Designing a minibinder against a bacterial Nudix hydrolase

A phenylalanine sits just after two consecutive prolines in a loop of our target, the bifunctional NMN adenylyltransferase/Nudix hydrolase from Bacteroidota. The sequence below may be only one domain of that enzyme. The binder has 70 residues and meets the site with two helices.

Target: MTYSYKYPRPAVTVDIMLFTNETDPKVLLIERKNPPFQGNWAFPGGFIEPDETLEDAAKRELKEETGMMIHNLEQFKTYSEPNRDPRGRTISTVFYAKITPDLASRVSAGDDAAKADWFLLEKLPDLAFDHQKIINEAKINKIFK

Starting binder: SKILKILTKIMRLSYPFFMELLEAVEKKVEDKEKAEEIKKEINKVSNKVFKRFYKIRDLVEAEEERRANQ

Folding the sequences together gives this model.
């Protein structure tokens, strides 16, 4: 079943920042396979589905992209700038969690060729969209050490 | 602001153009290795275009904030 709306509606997405709980923390990123920003790295995430909460969507996307099931995701901030996404009007709620390095070592990509990897917060690759801005705000708000 | 609205429209118009170009390469370039090479270059261009768009947005927002504080 699809929905039709009388007025335009923004799309809603979720993004997940997973940090390792260690002296030199890392963040989990996915290499984008498709435009926009093909070849850049991004947080695991995606569009919500009609029958799920934001929290459910974050858990589902994380599992689909990386194989990880994390039940203690916390909401960090919602990013709603009209021009943050070249594809259209997109609002994203960003979640985060800190995990042990041992648990982080269990990361696997999903069934397709998606590439997930851990990057030192001090040595980040080129990031898609506004994700560098989001990490910078996470540092300022000290949601990782 | 009017400047930011126009900037957003330009960005939004640009995205389908890049998608159309990538699609044309996929359909028209027979050699798979050459097609991938061309698409890789197109994606580099589009990534730079969107990054520059964000830079322009940031500059405009900073100037609008400065004026609001006068």
């Amino acid at each position: 079943m699809t929905y039709s709306y009388k007025y335009p509606r923004p799309a809603v997405t979720v993004d997940i920042m997973l940090f390792t709980n260690e002296t030199d923390p890392k963040v989990l990123l996915i290499e984008r396979k498709n435009p926009p920003f093909q070849g850049n790295w991004a947080f695991p995430g995606g569009f919500i589905e009609p029958d799920e909460t934001l929290e459910d969507a974050a858990k589902r996307e994380l599992k689909e992209e990386t194989g990880m099931m994390i039940h203690n995701l916390e909401q960090f901030k919602t990013y709603s700038e009209p021009n943050r996404d070249p594809r259209g009007r997109t609002i994203s709620t960003v979640f985060y969690a800190k995990i042990t390095p041992d648990l982080a070592s269990r990361v696997s990509a999903g069934d397709d060729a998606a590439k997930a990897d851990w990057f030192l917060l001090e040595k980040l690759p080129d990031l898609a969209f506004d994700h560098q801005k989001i990490i910078n705000e996470a540092k300022i708000n000290k949601i990782f050490k | 602001s009017k400047i930011l609205k126009i900037l957003t429209k330009i960005m939004r118009l640009s995205y389908p153009f890049f998608m159309e170009l990538l699609e044309a390469v996929e359909k028209k370039v027979e050699d798979k290795e050459k097609a991938e090479e061309i698409k890789k270059e197109i994606n580099k261009v589009s990534n730079k275009v969107f990054k520059r768009f964000y830079k322009i947005r940031d500059l405009v927002e900073a100037e609008e904030e400065r004026r609001a504080n006068q």

That phenylalanine is the target's F37, in the loop from P35 to Q38. A second loop runs from E81 to R89, and L127, F129 and K133 also belong to the site. All structures and binding effects here are computed, and none is measured. In each round, a script edits the best binder so far, the incumbent, and the result is compared with it.

Round 1. Problem: What do L22W, N47Y and K51L do to the starting binder? Solution: Predicted binding is far weaker. In the incumbent, L22 rests on the target's P35, while N47 and K51 lie against F37 and hydrogen-bond to target backbone, N47 at F37 and Q38, K51 at L127. The variant has no reliable modelled placement, so lost polar bonds and added bulk are only possible causes.

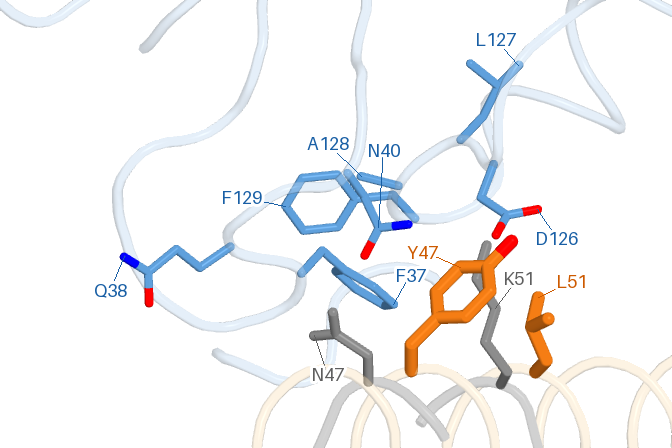
N47Y and K51L near the target's F37, Q38 and L127, with old side chains gray, new ones orange and target residues blue. Each close-up shows one of several predicted models, with close polar atoms joined by dashes; the text counts only contacts that most of the models share.

Round 2. Problem: How does R12Y, in helix 1, fare? Solution: It is predicted to be neutral, and the incumbent stays. Arginine hydrogen-bonds to the target's backbone at P82, D85 and G88. Tyrosine bonds at P82 and R89 and still lies against G88, which suggests an even trade that does not require a positive charge.

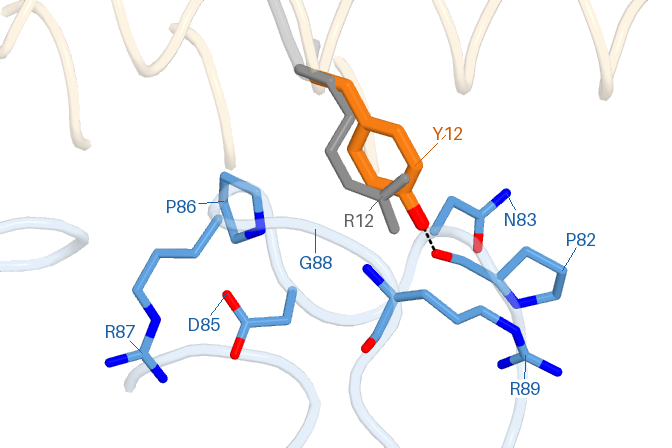
R12Y with the target's P82, D85, G88 and R89.

Round 3. Problem: What follows from M11R, M19Q and R67K? Solution: Computed binding goes down. The binder's R11 bonds to the backbone of the target's N83 but gives up methionine's contact with P86, and neighbouring R12 loses D85 and G88. Q19 only grazes P35, and position 67 stays off the interface. Polar side chains may be poor partners for these prolines.

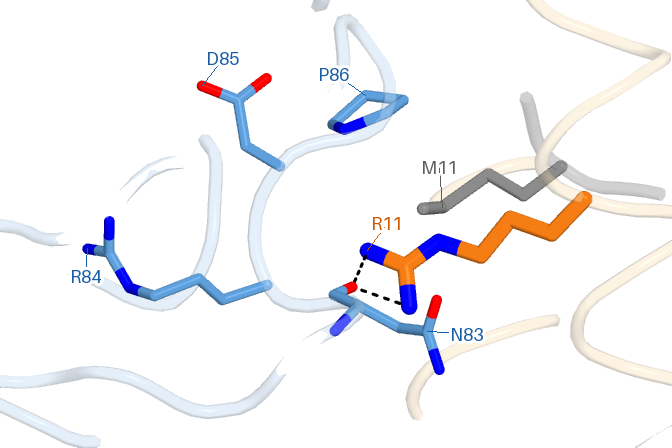
M11R beside the target's N83 and P86.

Round 4. Problem: And M19L, N43F and F50Y? Solution: Together they are predicted to be harmless but no improvement, so none is kept. L19 still covers the target's P35, and F43 reaches P35 as well as Q38. Y50 sits against P36, F37 and P86 just as phenylalanine does, so the swaps largely preserve the existing packing.

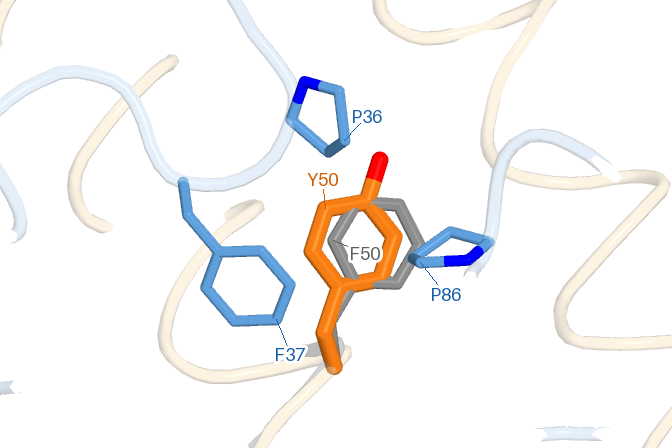
F50Y with the target's P36, F37 and P86.

Round 5. Problem: What is the effect of L4F, R12N and N43M? Solution: Predicted binding is weaker. The binder's F4 stays peripheral and M43 adds contact with the target's P35, while F50 loses P36. N12 makes none of arginine's backbone bonds, probably because it is too short to reach, though the edits are not tested separately.

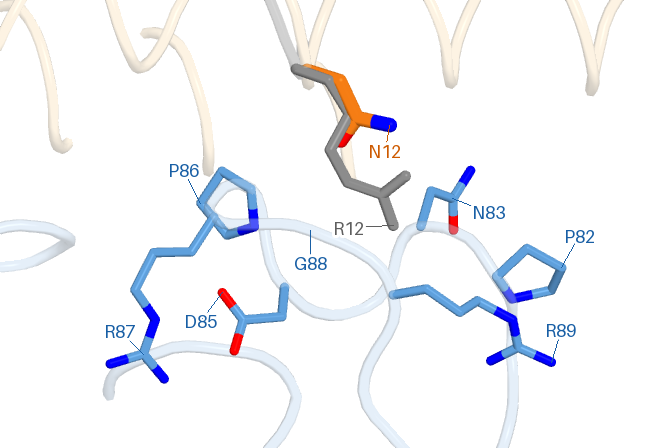
R12N facing the target's P82, D85 and G88.

Round 6. Problem: What does M11A do alone? Solution: It is predicted to be deleterious. Methionine lies across the target's N83 and P86, whereas alanine only brushes P86, and the binder's R12 loses its bond to D85. A longer nonpolar chain seems to help seat helix 1 on this loop.

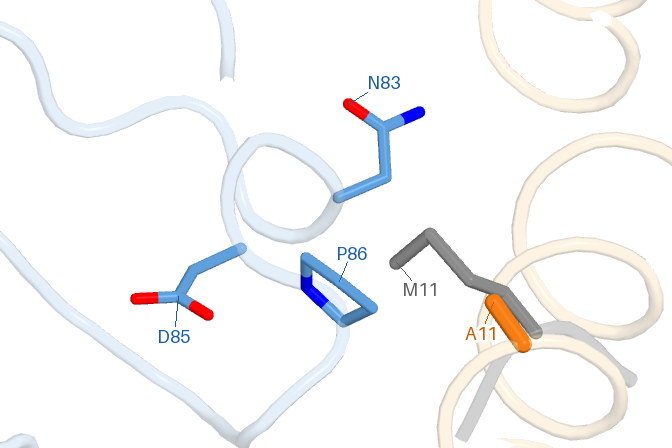
M11A near the target's N83, D85 and P86.

Round 7. Problem: How do T8I, N43D and F50L compare with the incumbent? Solution: Computed binding goes down. The original residues touch the target at N83 (T8), Q38 (N43) and P36, F37 and P86 (F50). Losing the aromatic ring at 50 is a plausible cause, but the variant's placement is too uncertain to show new contacts.

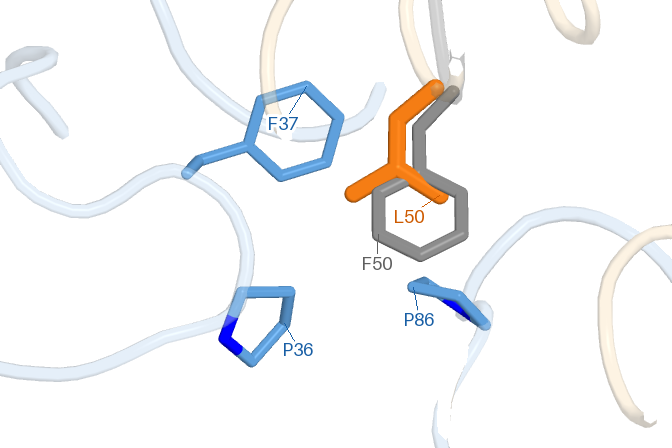
F50L with the target's P36, F37 and P86.

Round 8. Problem: What happens in helix 2 with F53V, Y54K and R57K? Solution: The set is predicted to be very harmful. The binder's Y54 normally nestles against the target's F37, R84 and F129 and bonds to the R84 backbone. R57 bonds to N83, and F53 has no lasting target contact. No dependable complex emerges, but lysine seems a poor substitute for a ring among aromatic neighbours.

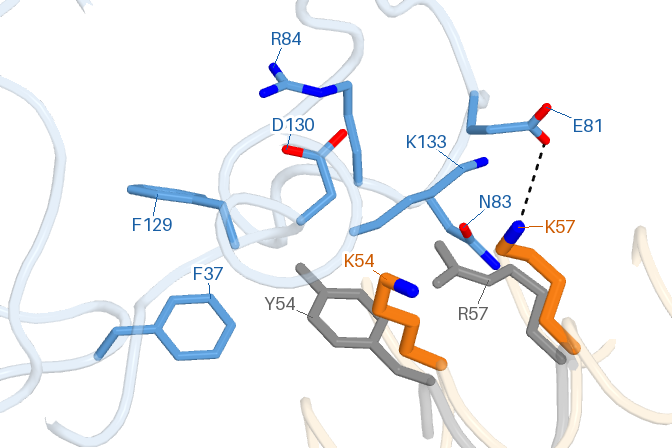
Y54K and R57K with the target's F37, N83, R84 and F129.

Round 9. Problem: What about F50M, Y54L and E61Q? Solution: Predicted binding is weaker. The binder's M50 loses the target's P36, and L54 keeps only F129, dropping the backbone bond to R84. Q61 replaces a like-charge pairing with a hydrogen bond to E81. That looks favorable, but is apparently outweighed by the loss of the rings.

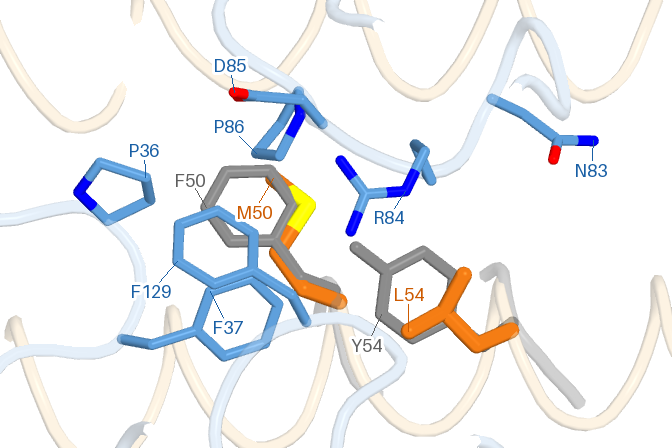
Y54L and F50M with the target's P36, F37, R84 and F129.

Round 10. Problem: Where does F50W lead? Solution: Predicted binding is stronger, and this becomes the incumbent. Tryptophan meets the same target residues as phenylalanine, P36, F37 and P86, and the binder's T8 gains a hydrogen bond to N83. Proline rings stack well on aromatic faces, so the broader indole probably covers this junction of the loops more fully.

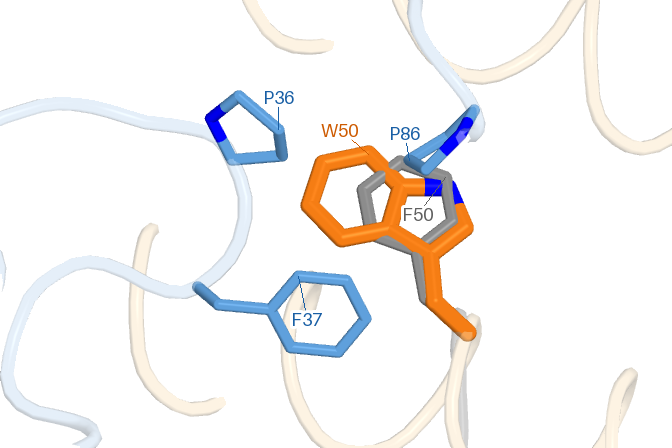
F50W with the target's P36, F37 and P86.

Round 11. Problem: With W50 in place, what do R12K, Y15F and N43D do? Solution: Computed binding goes down. The binder's K12 keeps the backbone bond to the target's P82 but loses the one to G88. F15 retains P36, P86 and R87 and adds P35, while D43 bonds to Q38. With gains alongside the loss, the contacts do not clearly explain the drop.

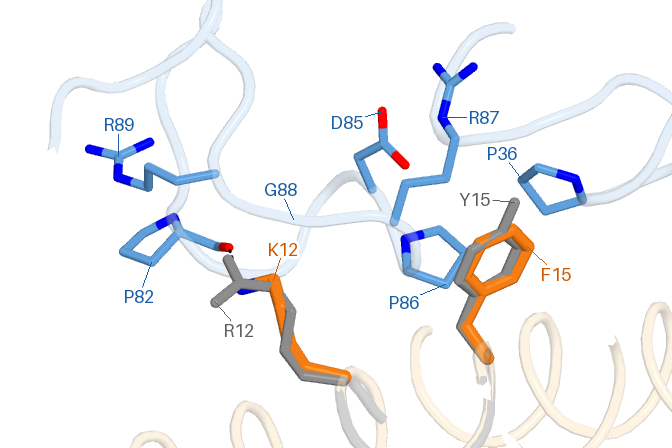
R12K and Y15F with the target's P36, P82, P86 and G88.

Round 12. Problem: What comes of R12Y together with P16K and R57Y? Solution: The combination is predicted to be beneficial, and all three edits carry forward. The binder's Y12 again bonds to the target's backbone at P82 and R89. Y57 rests on N83 without arginine's hydrogen bond, and position 16 stays clear of the target. Removing a proline may steady helix 1. R12Y alone was neutral earlier, so its companions may matter more, but neither is isolated.

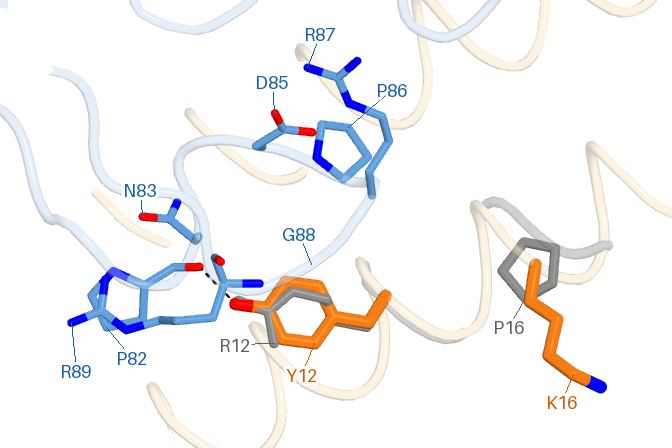
R12Y and P16K near the target's P82, G88 and R89.

Round 13. Problem: How does the new incumbent respond to N47G? Solution: Computed binding goes down sharply. Asparagine's amide bonds to the target's backbone at F37 and Q38, while glycine makes neither bond and hardly reaches F37. The binder's Y12 also loses its bond to R89. N47 looks like an anchor, though glycine may loosen the helix too.

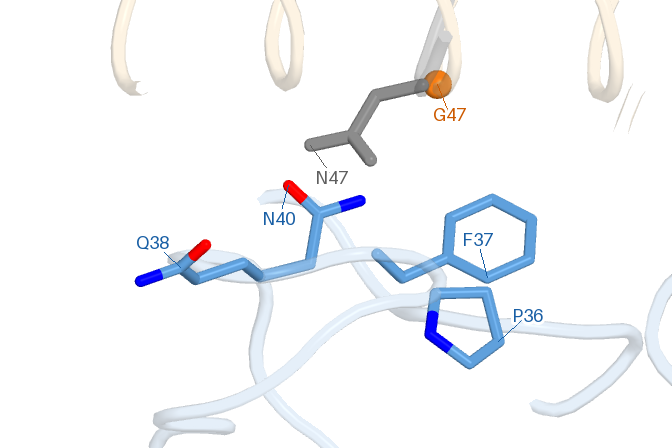
N47G beside the target's F37 and Q38.

Round 14. Problem: What do N47D, K51P and E61G bring? Solution: Predicted binding is much weaker, and the binder has no well-defined position on the target. Aspartate cannot donate hydrogen bonds as N47 can, and proline lacks the amine that lets K51 bond to the target's L127. G61 removes the charge near E81, but glycine and proline both disfavor helices. Several causes could be at work.

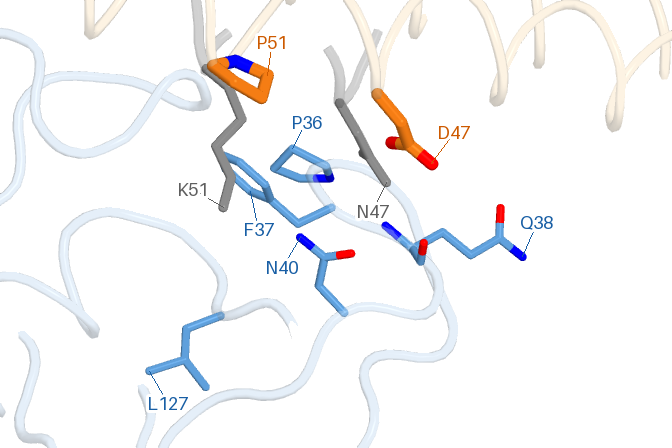
N47D and K51P with the target's F37, Q38 and L127.

Round 15. Problem: What does Y15E change? Solution: This edit is predicted to be strongly deleterious. The binder's Y15 spans both target loops, touching P36, P86 and R87. Glutamate keeps P86 and R87 but loses P36, and forms no salt bridge with R87. The spot appears to prefer a ring to a negative charge.

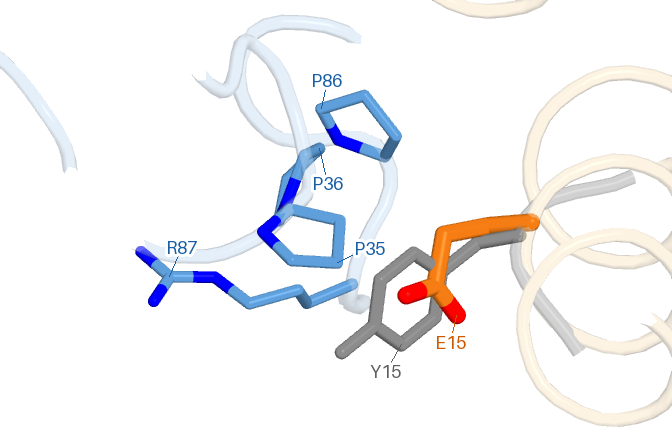
Y15E with the target's P36, P86 and R87.

Round 16. Problem: How do L13K, E61K and N69S fare? Solution: They are predicted to be helpful, and the incumbent takes all three. The binder's E61 sits close to the target's equally negative E81, whereas K61 forms a salt bridge with it. Positions 13 and 69 make no stable target contact, so the charge reversal is the likeliest explanation, though it is not tested alone.

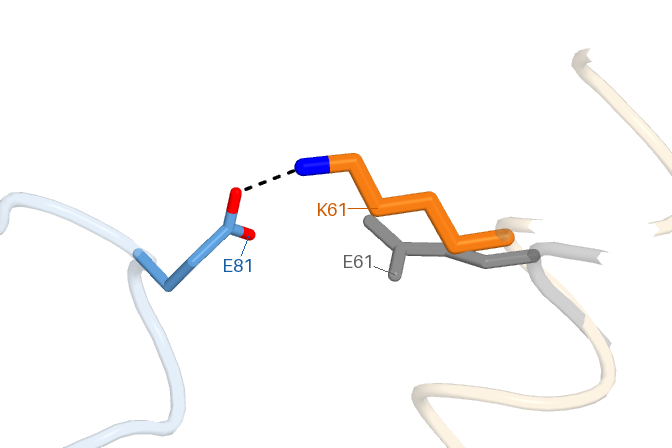
E61K with the target's E81.

Round 17. Problem: What results from M11F, Y54H and K61L? Solution: Predicted binding is weaker. The binder's F11 broadens its contact to the target's N83 through P86. However, H54 loses F37 and R84, shifting its backbone bond to N83, and L61 gives up the salt bridge. Y57 also loses a hydrogen bond to E81. These losses seem to outweigh the extra packing.

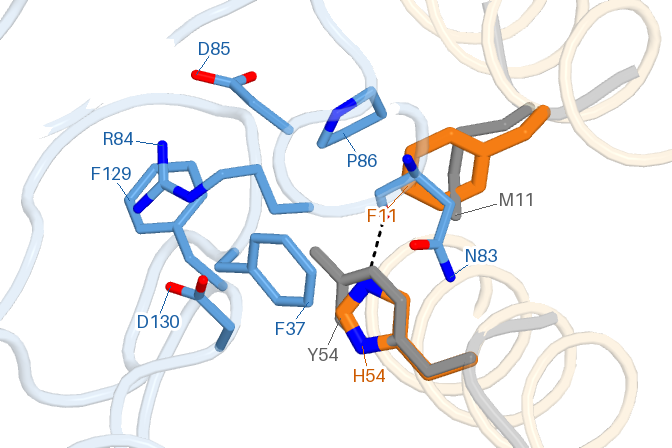
Y54H and M11F with the target's F37, N83, R84 and P86.

Round 18. Problem: What is the effect of F53R? Solution: Computed binding falls steeply. The binder's F53 has no persistent target contact, and arginine just skims the target's N83. Elsewhere, M11 takes over T8's contact with N83. These small shifts do not explain the result; the phenylalanine may support the binder's own fold.

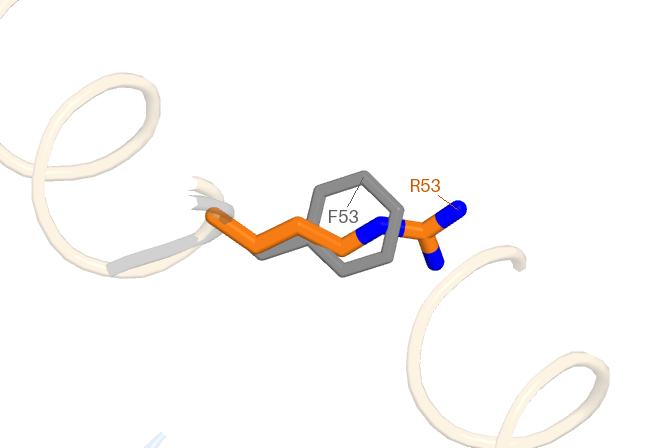
F53R, with no target residue close enough to be drawn.

The best design is the one from round 16, with far stronger predicted binding than the start and a confidently modelled interface. It carries R12Y, L13K, P16K, F50W, R57Y, E61K and N69S.

Final binder: SKILKILTKIMYKSYKFFMELLEAVEKKVEDKEKAEEIKKEINKVSNKVWKRFYKIYDLVKAEEERRASQ

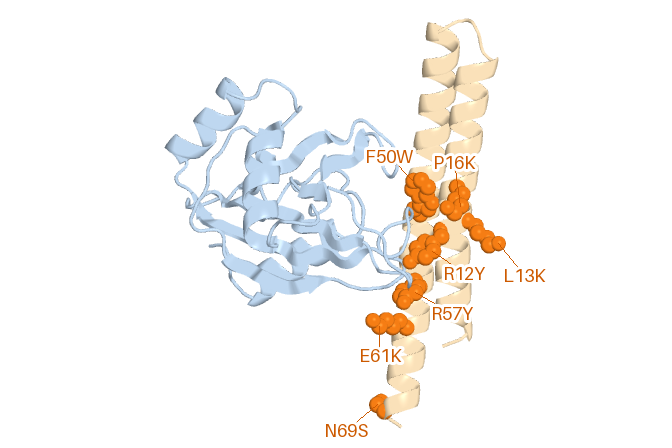
The final complex, with the target pale blue, the binder pale orange and side chains that differ from the start as orange spheres.

So what does this target want? The predictions favor aromatic rings against its P36, F37 and P86, with tryptophan at binder position 50 and tyrosine at 15. Edits made in groups also point to tyrosine at 54, beside the target's R84 and F129. Exposed target backbone suits hydrogen-bonding side chains with enough reach: asparagine at 47, arginine or tyrosine at 12 and, less certainly, lysine at 51. Methionine at 11 covers the target's P86. At the edge, the predictions favor complementary charges, with the binder's K61 facing E81; its unedited D58 also pairs with K133.

The predictions argue against trimming positions 11 or 47, putting a negative charge at 15, or giving up the rings at 50 and 54. They also favor keeping F53, even though it makes no lasting contact with the target.